The surface covered by the binder lay where the first helix of the target, the pilin of *Snodgrassella alvi*, ran beside its C-terminal segment, flanked by the edge of a strand and two loops. Pilins are the protein subunits of bacterial pili. The binder was an 80-residue minibinder that met this surface with two helices. All structures and all verdicts on binding reported here were computed by models; none was measured in an experiment.

Target sequence (possibly one domain of the protein): MARSQASEASSLAAGLKTQIIDNLQNSNCKSGPNNALDTAIDRQTGKYGVAEIGGTATTGSISANGATGCTITYTVNATKVSSAIASKTLILDVLKNGSLKKNGGTMPDKYIPKAFTI

Starting design: MSEEEKERITQMLLNEHADLSEKNLSVIKEHAEEIEKIVDKGDLSDDDKDDIEVIIDQILFILQEMKDQKQMLIKMIMAL

Modelled complex:
């Protein structure tokens, strides 16, 4: 139940990662001018929560394991979800190698997709 | 940038990719074993079928991530 609902984060994050990779061509994470949030593009609402682009692009590291500075934050709805995850958050870093890696949030570890912990 | 430095950076990126690929494959293996465990108990309930579907979706997500990582590796090497 909670695991199934939390797995929505993977689907929404994949879509927003594609947008972030496009935005990074202009040294932005968000889609508005000068890294401003454009909620029509940078936010995706799922059945159980909302994912949103954040962060500020960093310069410099050659390492593929390095962070871009861009994030995706998934916030679970307050209602109509498992009480185990209601209102919890999952904060993902977008890495230069194209991976999404957990960097914070209040989601219990057992519900976090393992792909984000690699 | 010198050719020697480009070769060093290329080898670093290949090694990082190989390590990442091994970790992704290890997680896929864990997920496949999780499915096998559910199937081995027999008499699958609707909840068991839903669990298997979630695990399959997580495997498919990792496979797409690995495809993306390969494409990013190629872009990084070609930019040197």
């Amino acid at each position: 139940m909670a695991r199934s609902q939390a797995s929505e984060a993977s689907s929404l994050a994949a879509g927003l990662k594609t947008q972030i990779i496009d935005n990074l061509q202009n040294s932005n994470c968000k889609s508005g001018p000068n890294n401003a949030l454009d909620t029509a593009i940078d936010r995706q609402t799922g059945k159980y929560g909302v994912a949103e682009i954040g962060g500020t692009a960093t310069t410099g590291s050659i390492s593929a394991n390095g962070a871009t500075g861009c994030t995706i934050t998934y916030t679970v709805n307050a209602t109509k979800v498992s009480s185990a995850i209601a209102s919890k958050t999952l904060i993902l870093d977008v890495l230069k190698n194209g991976s999404l890696k957990k960097n914070g949030g209040t989601m219990p570890d057992k519900y976090i997709p393992k792909a984000f912990t690699i | 940038m010198s050719e020697e430095e480009k070769e060093r950076i290329t080898q670093m990126l290949l090694n990082e990719h190989a390590d990442l690929s091994e970790k992704n494959l290890s997680v896929i293996k864990e997920h496949a074993e999780e499915i096998e465990k559910i199937v081995d108990k027999g008499d699958l309930s609707d909840d068991d079928k839903d669990d298997i579907e979630v695990i399959i979706d997580q495997i498919l997500f990792i496979l797409q991530e690995m495809k993306d990582q390969k494409q990013m590796l190629i872009k990084m090497i070609m930019a040197l």

The patch was mixed in character. Target residues R3, K17 and K114 supplied positive charge, S4, S7, S10 and S99 supplied small polar groups, and I62, A115, F116 and I118 supplied nonpolar surface. In the starting model, helix 1 of the binder ran past the I62–N65 loop and the C-terminal segment. There I9 touched I62, V27 touched K114 and I118, and E30 and E34 formed salt bridges with K114 and R3. Helix 2 placed F61 against S10, A115 and F116, while E65 and D68 both paired with K17. This was the first working design.

## Candidate 1: E34Y

The change replaced a helix 1 glutamate whose acidic side chain formed a salt bridge with target R3. Next to the working design, the E34Y variant was predicted to bind the target equally well, and the working design was kept. Y34 made no lasting contact with the target, although E16 of the binder now also rested against S63. The salt bridge to R3 was probably worth little overall, perhaps because it lay at the margin of the interface.

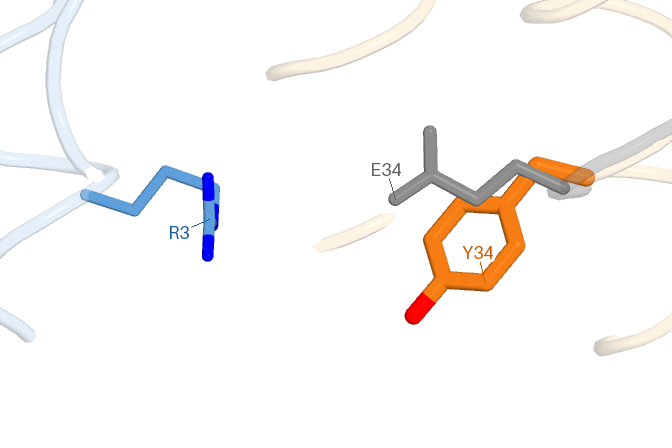
Close-up of E34Y, with the old side chain in gray, the new one in orange and target residue R3 in blue. Throughout, dashed lines are the polar contacts of just the one model drawn; the text goes by what most predictions agree on, which may be fewer bonds.

## Candidate 2: E16L and D68L

Two acidic residues became leucine. On helix 1, E16 hydrogen-bonded to S63 and to the backbone of A64 and lay against N65; on helix 2, D68 formed a salt bridge with K17. The pair was a large predicted loss for binding, and neither change was retained. The model did not settle on a reliable placement for the variant, so no new contacts can be described. Leucine can neither pair with a lysine nor hydrogen-bond through its side chain, which may explain the loss, but the two positions cannot be separated.

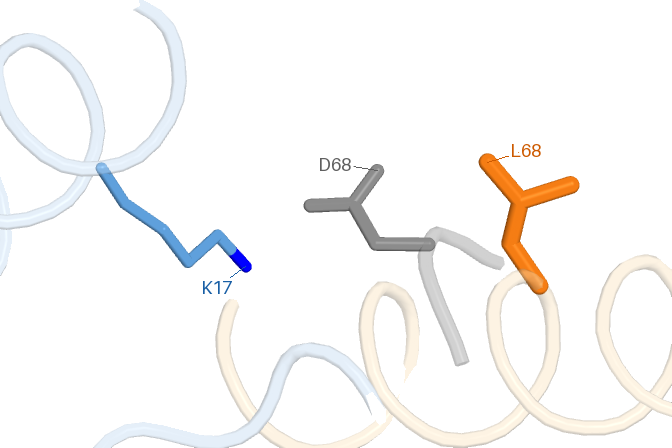
Close-up of D68L, laid onto the pose of the earlier design, near target residue K17.

## Candidate 3: I9Y and H31Y

Both changes put tyrosine on helix 1. I9 had rested on I62 of the target, and H31 on K114. With I9Y and H31Y, this binder was predicted to grip the target better, and the double variant became the working design. Y9 kept its contact with I62 and Y31 its contact with K114, and each side chain added a hydrogen bond to the backbone of the residue it touched. Elsewhere, Q58 gained a hydrogen bond to S10, while L13 lost most of its contact with A64. Tyrosine combines an aromatic ring with a polar hydroxyl, which plausibly suited both places, though the pair was tested only together.

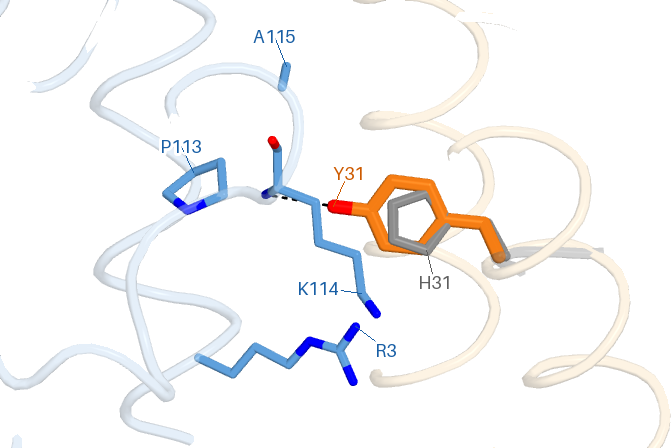
Close-up of H31Y, with target residues R3, P113, K114 and A115.

## Candidate 4: Y9F

This change removed only the hydroxyl of Y9, the group behind its hydrogen bond to the backbone of I62. Y9F was likely, relative to the working design, to be neutral for binding the target, so Y9 stayed. F9 still lay against I62 without the hydrogen bond, and the bond from E65 to the backbone of L100 also disappeared. The aromatic ring therefore seemed to be sufficient at this position.

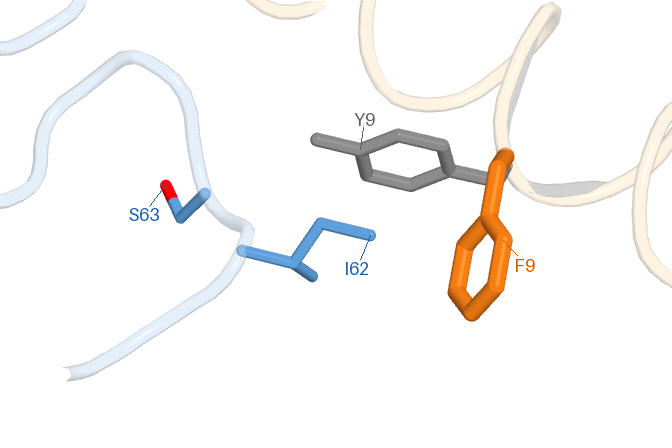
Close-up of Y9F, with target residues I62 and S63.

## Candidate 5: L13W

L13, on the same face of helix 1, made only slight contact with A64 in the working design. The binder with L13W was predicted to bind the target more avidly than the working design, and it took over that role. W13 formed a side-chain hydrogen bond to the backbone of I62. Nearby, M12 came to rest on I62 and E16 on S63. A large aromatic side chain that also carries a polar NH probably used this loop better than leucine did.

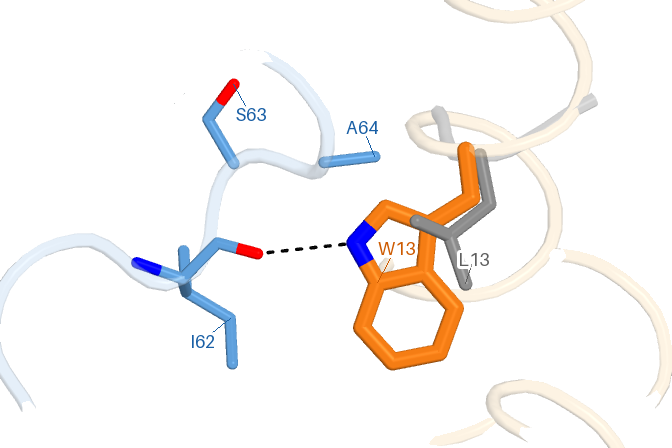
Close-up of L13W, with target residues I62, S63 and A64.

## Candidate 6: M12F and E65R

M12 touched I62 from helix 1. On helix 2, E65 formed a salt bridge with K17 and a hydrogen bond to the backbone of L100. As a result of M12F and E65R together, predicted affinity decreased sharply, and both were dropped. F12 kept I62 and added S63. R65 reached S99 and A115, with a hydrogen bond to the backbone of A115, but the salt bridges of both E65 and D68 to K17 were gone. Putting a positive charge near a lysine is a likely cause, although this pair alone could not prove it.

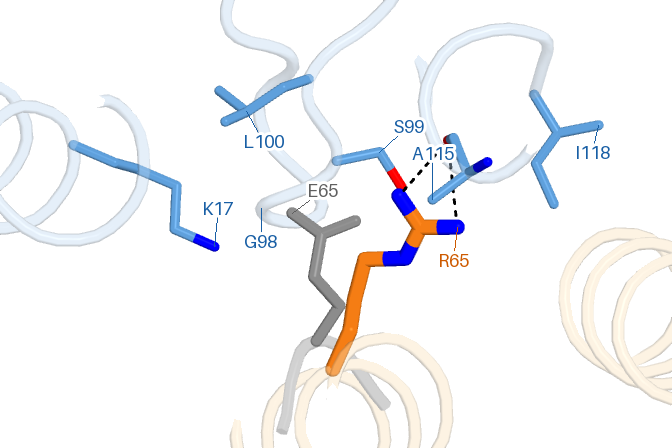
Close-up of E65R, with target residues K17, G98, S99, L100, A115 and I118.

## Candidate 7: M72Q

M72, on helix 2, lay against I21 and N97. Next to the working design, the M72Q variant was predicted to bind equally well, and M72 remained. Q72 held on to N97 and gained a hydrogen bond to the backbone of K96, but it lost I21. A polar contact may simply have offset a nonpolar one.

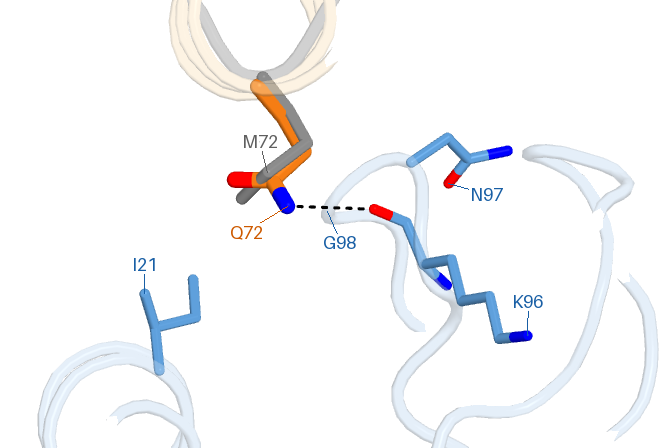
Close-up of M72Q, with target residues I21, K96, N97 and G98.

## Candidate 8: Y31W and Q58M

Y31 rested on K114 and hydrogen-bonded to its backbone; Q58, on helix 2, hydrogen-bonded to S10 and touched P113. The pair of changes was a large predicted loss for binding, and the working design did not change. W31 covered K114 and A115 without the hydrogen bond, and M58 made only glancing contact with P113 and K114. Contacts from L20 to N97, V27 to K114 and E30 to K114 were lost as well. The likely reason was the loss of polar contacts at both sites, but the share of each change is unknown.

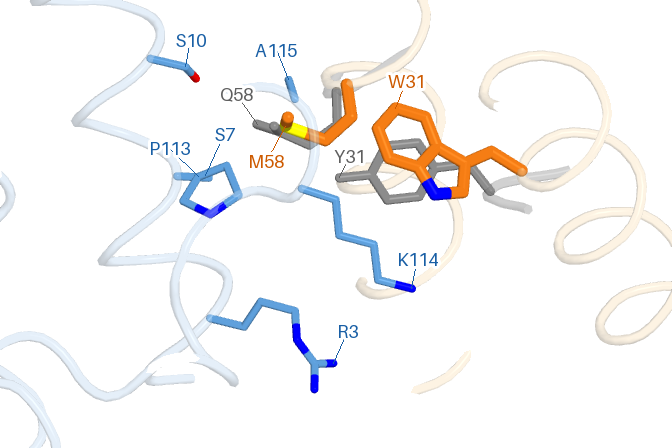
Close-up of Y31W and Q58M, with target residues R3, S7, S10, P113, K114 and A115.

## Candidate 9: W13Y

W13 made a hydrogen bond to the backbone of I62. With W13Y, this binder was predicted to grip the target about the same, so the tryptophan stayed. Y13 kept that hydrogen bond and also lay against I62 and A64, while M76 touched K96. Both residues offer an aromatic ring with a polar group, which would account for their similar standing.

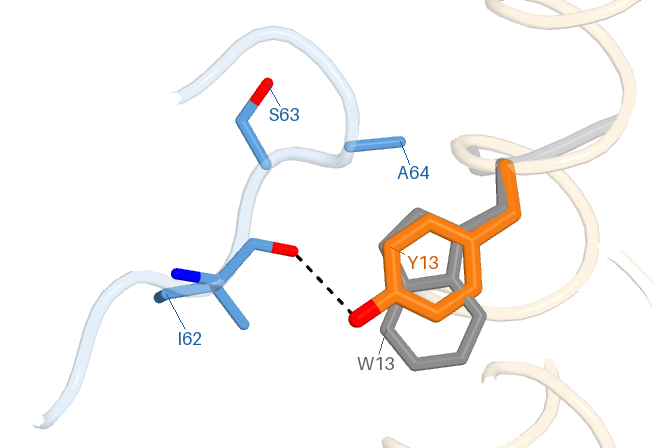
Close-up of W13Y, with target residues I62, S63 and A64.

## Candidate 10: E53K

E53, near the start of helix 2, had no lasting contact with the target, and the change reversed its charge. E53K was likely, relative to the working design, to be neutral for binding, and it was not adopted. K53 made no contact either. The hydrogen bond from E65 to the backbone of L100 vanished without visible cost. The position probably lay too far from the target for its charge to matter much.

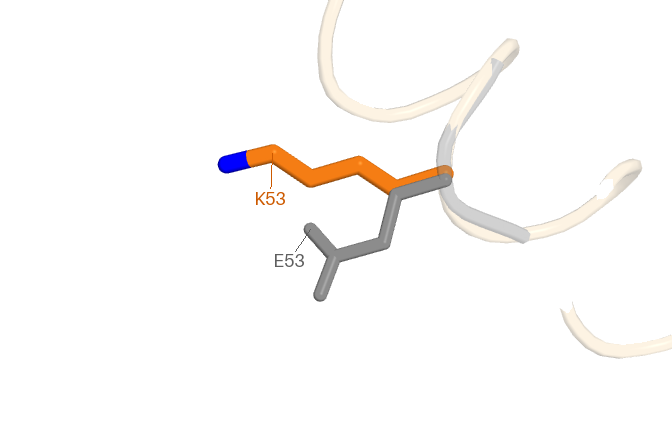
Close-up of E53K, where no target residue is near enough to be drawn.

## Candidate 11: L20A and E30A

Both changes cut helix 1 side chains back to alanine. L20 had rested on N97, and E30 had formed a salt bridge with K114. The binder with both was predicted to bind the target less avidly than the working design, which was retained. Neither alanine kept a lasting contact. Lost nonpolar bulk and lost charge pairing are both plausible causes, and the test did not divide them.

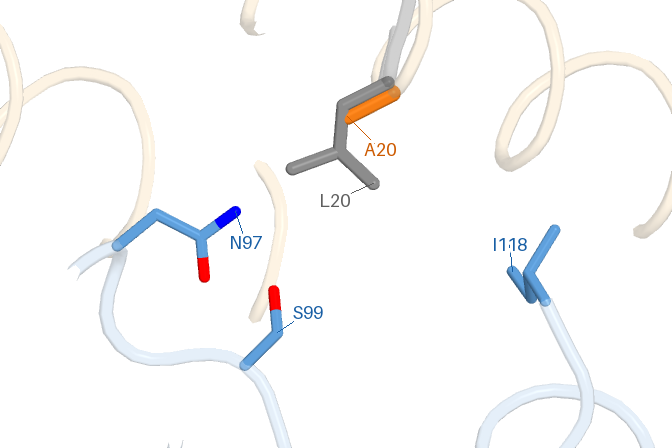
Close-up of L20A, with target residues N97, S99 and I118.

## Candidate 12: E65Q

This change took the charge from E65, which paired with K17 and hydrogen-bonded to the backbone of L100, but left a side chain of similar size. As a result of E65Q, predicted affinity held, and E65 was kept. Q65 preserved the hydrogen bond to L100 and touched S99, without the salt bridge. An uncharged polar group was apparently tolerated beside K17.

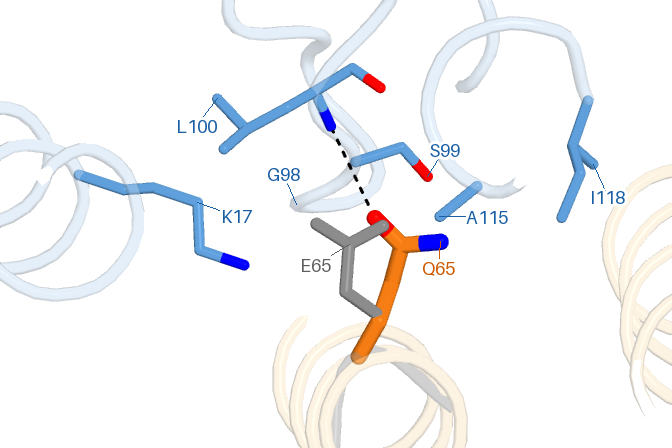
Close-up of E65Q, with target residues K17, G98, S99, L100, A115 and I118.

## Candidate 13: F61L and M72K

On helix 2, F61 lay against S10, A115 and F116, and M72 against I21 and N97. Next to the working design, the double variant was predicted to bind the target far worse, and it was set aside. L61 barely met S10, and K72 kept only N97. E34 picked up a salt bridge with K114, but E65 and D68 both lost K17. The smaller, non-aromatic side chain at 61 probably filled its site poorly, though K72 may have contributed.

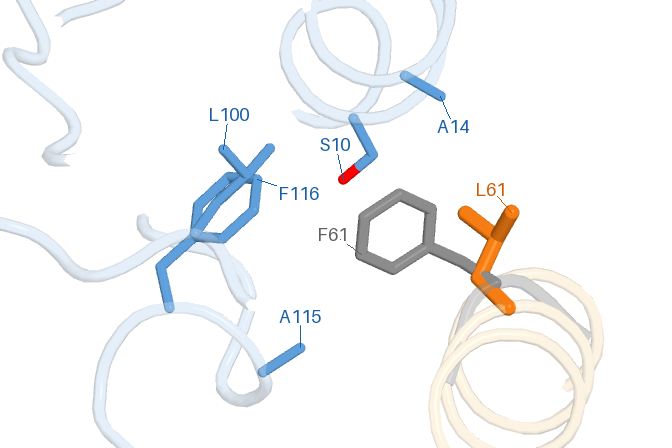
Close-up of F61L, with target residues S10, A14, L100, A115 and F116.

## Candidate 14: E34Y and F61T

E34 again formed its salt bridge with R3, and F61 its contacts with S10, A115 and F116. The pair was a large predicted loss for binding, and the working design stood. Y34 had no lasting contact, T61 only grazed S10 and A115, and Q58 lost its hydrogen bond to S10. Since E34Y alone had been neutral in the starting design, the loss of the phenylalanine ring was the likelier cause.

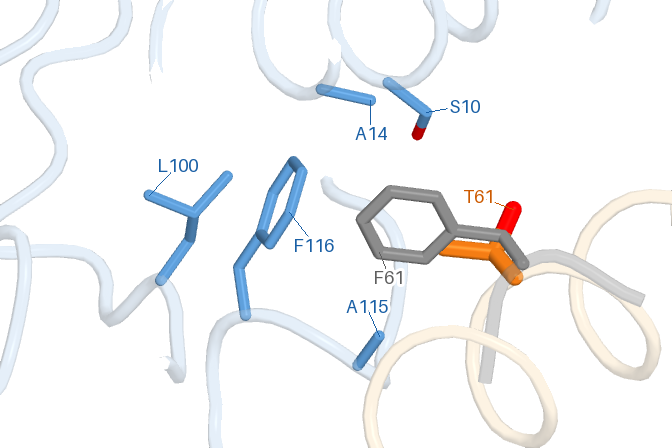
Close-up of F61T, with target residues S10, A14, L100, A115 and F116.

## Candidate 15: E34M and I62A

E34 paired with R3, and the binder's own I62, on helix 2, rested on A115. With E34M and I62A, this binder was predicted to grip the target worse, and neither was carried forward. M34 and A62 made only faint contacts, and on I118 a contact from L20 replaced that of V27. Reduced nonpolar bulk at 62 may have mattered, but the pair leaves this open.

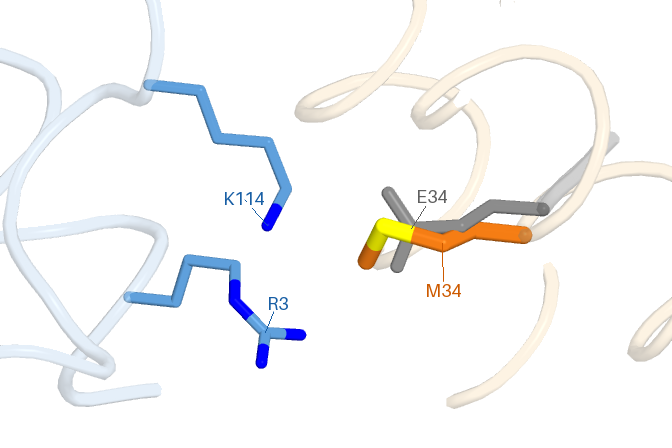
Close-up of E34M, with target residues R3 and K114.

## Candidate 16: N24F

N24, on helix 1, only brushed I118. N24F was likely, relative to the working design, to be detrimental to binding the target, and N24 stayed. F24 did rest on A115 and I118, but L20 lost N97, Q69 lost its hydrogen bond to S99, and E65 lost the backbone of L100. The bulky ring was perhaps accommodated at the expense of neighboring contacts.

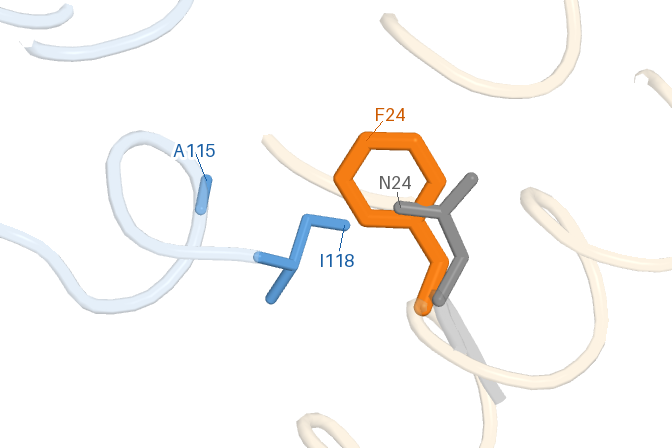
Close-up of N24F, with target residues A115 and I118.

## Candidate 17: I55V

I55, on helix 2, lay against R3, and the change trimmed it slightly. The binder with I55V was predicted to bind the target as avidly as the working design, which was left as it was. V55 barely reached R3. The two side chains are both nonpolar and close in size, so a small effect was unsurprising.

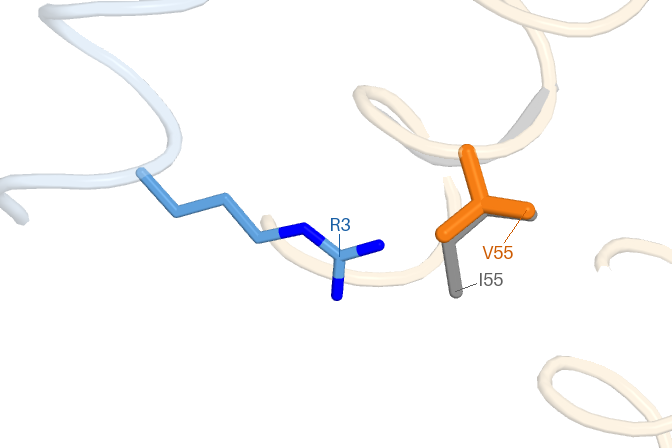
Close-up of I55V, with target residue R3.

## Candidate 18: E65R

E65R was now tested alone, against the same salt bridge to K17 and hydrogen bond to the backbone of L100. As a result of E65R, predicted affinity decreased greatly, and E65 was retained. R65 again turned to A115, touching it and hydrogen-bonding to its backbone. D68 lost K17, V27 lost I118 and M76 lost A64. Because E65Q had been neutral, the positive charge near K17, rather than the missing salt bridge, was the likelier problem.

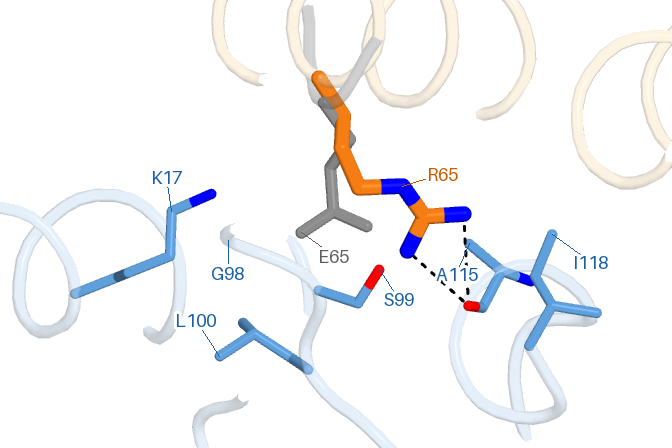
Close-up of E65R, with target residues K17, G98, S99, L100, A115 and I118.

## What this surface asks of a binder

The best design overall was the starting sequence with I9Y, H31Y and L13W, predicted to bind better than the start.

Final design: MSEEEKERYTQMWLNEHADLSEKNLSVIKEYAEEIEKIVDKGDLSDDDKDDIEVIIDQILFILQEMKDQKQMLIKMIMAL

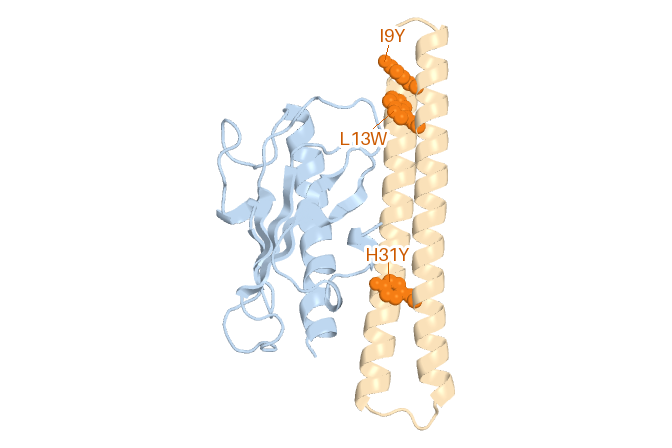
The whole final complex, with the target in pale blue, the binder in pale orange and the side chains that differ from the start as orange spheres.

The predictions favored aromatic side chains on helix 1 facing the I62–A64 loop. At position 13, tryptophan and tyrosine ranked alike and tryptophan surpassed leucine; at position 9, tyrosine and phenylalanine were equivalent. Tyrosine at 31 arrived with a gain, and its replacement by tryptophan came with a large loss, but both tests were paired with other changes.

On helix 2, F61 appeared to be an anchor against S10, A115 and F116: both replacements accompanied large losses, though never alone. Near K17, position 65 accepted glutamate or glutamine but not arginine. E16, L20, E30, Q58, I62 and D68 are best kept, with the caution that each was changed only in a pair. Positions 34, 53, 55 and 72 tolerated at least one substitution each, and so offer room for other needs.

What the predictions advise against is positive charge beside K17, loss of the ring at 61, and added bulk at 24, where new contacts did not make up for those lost around them.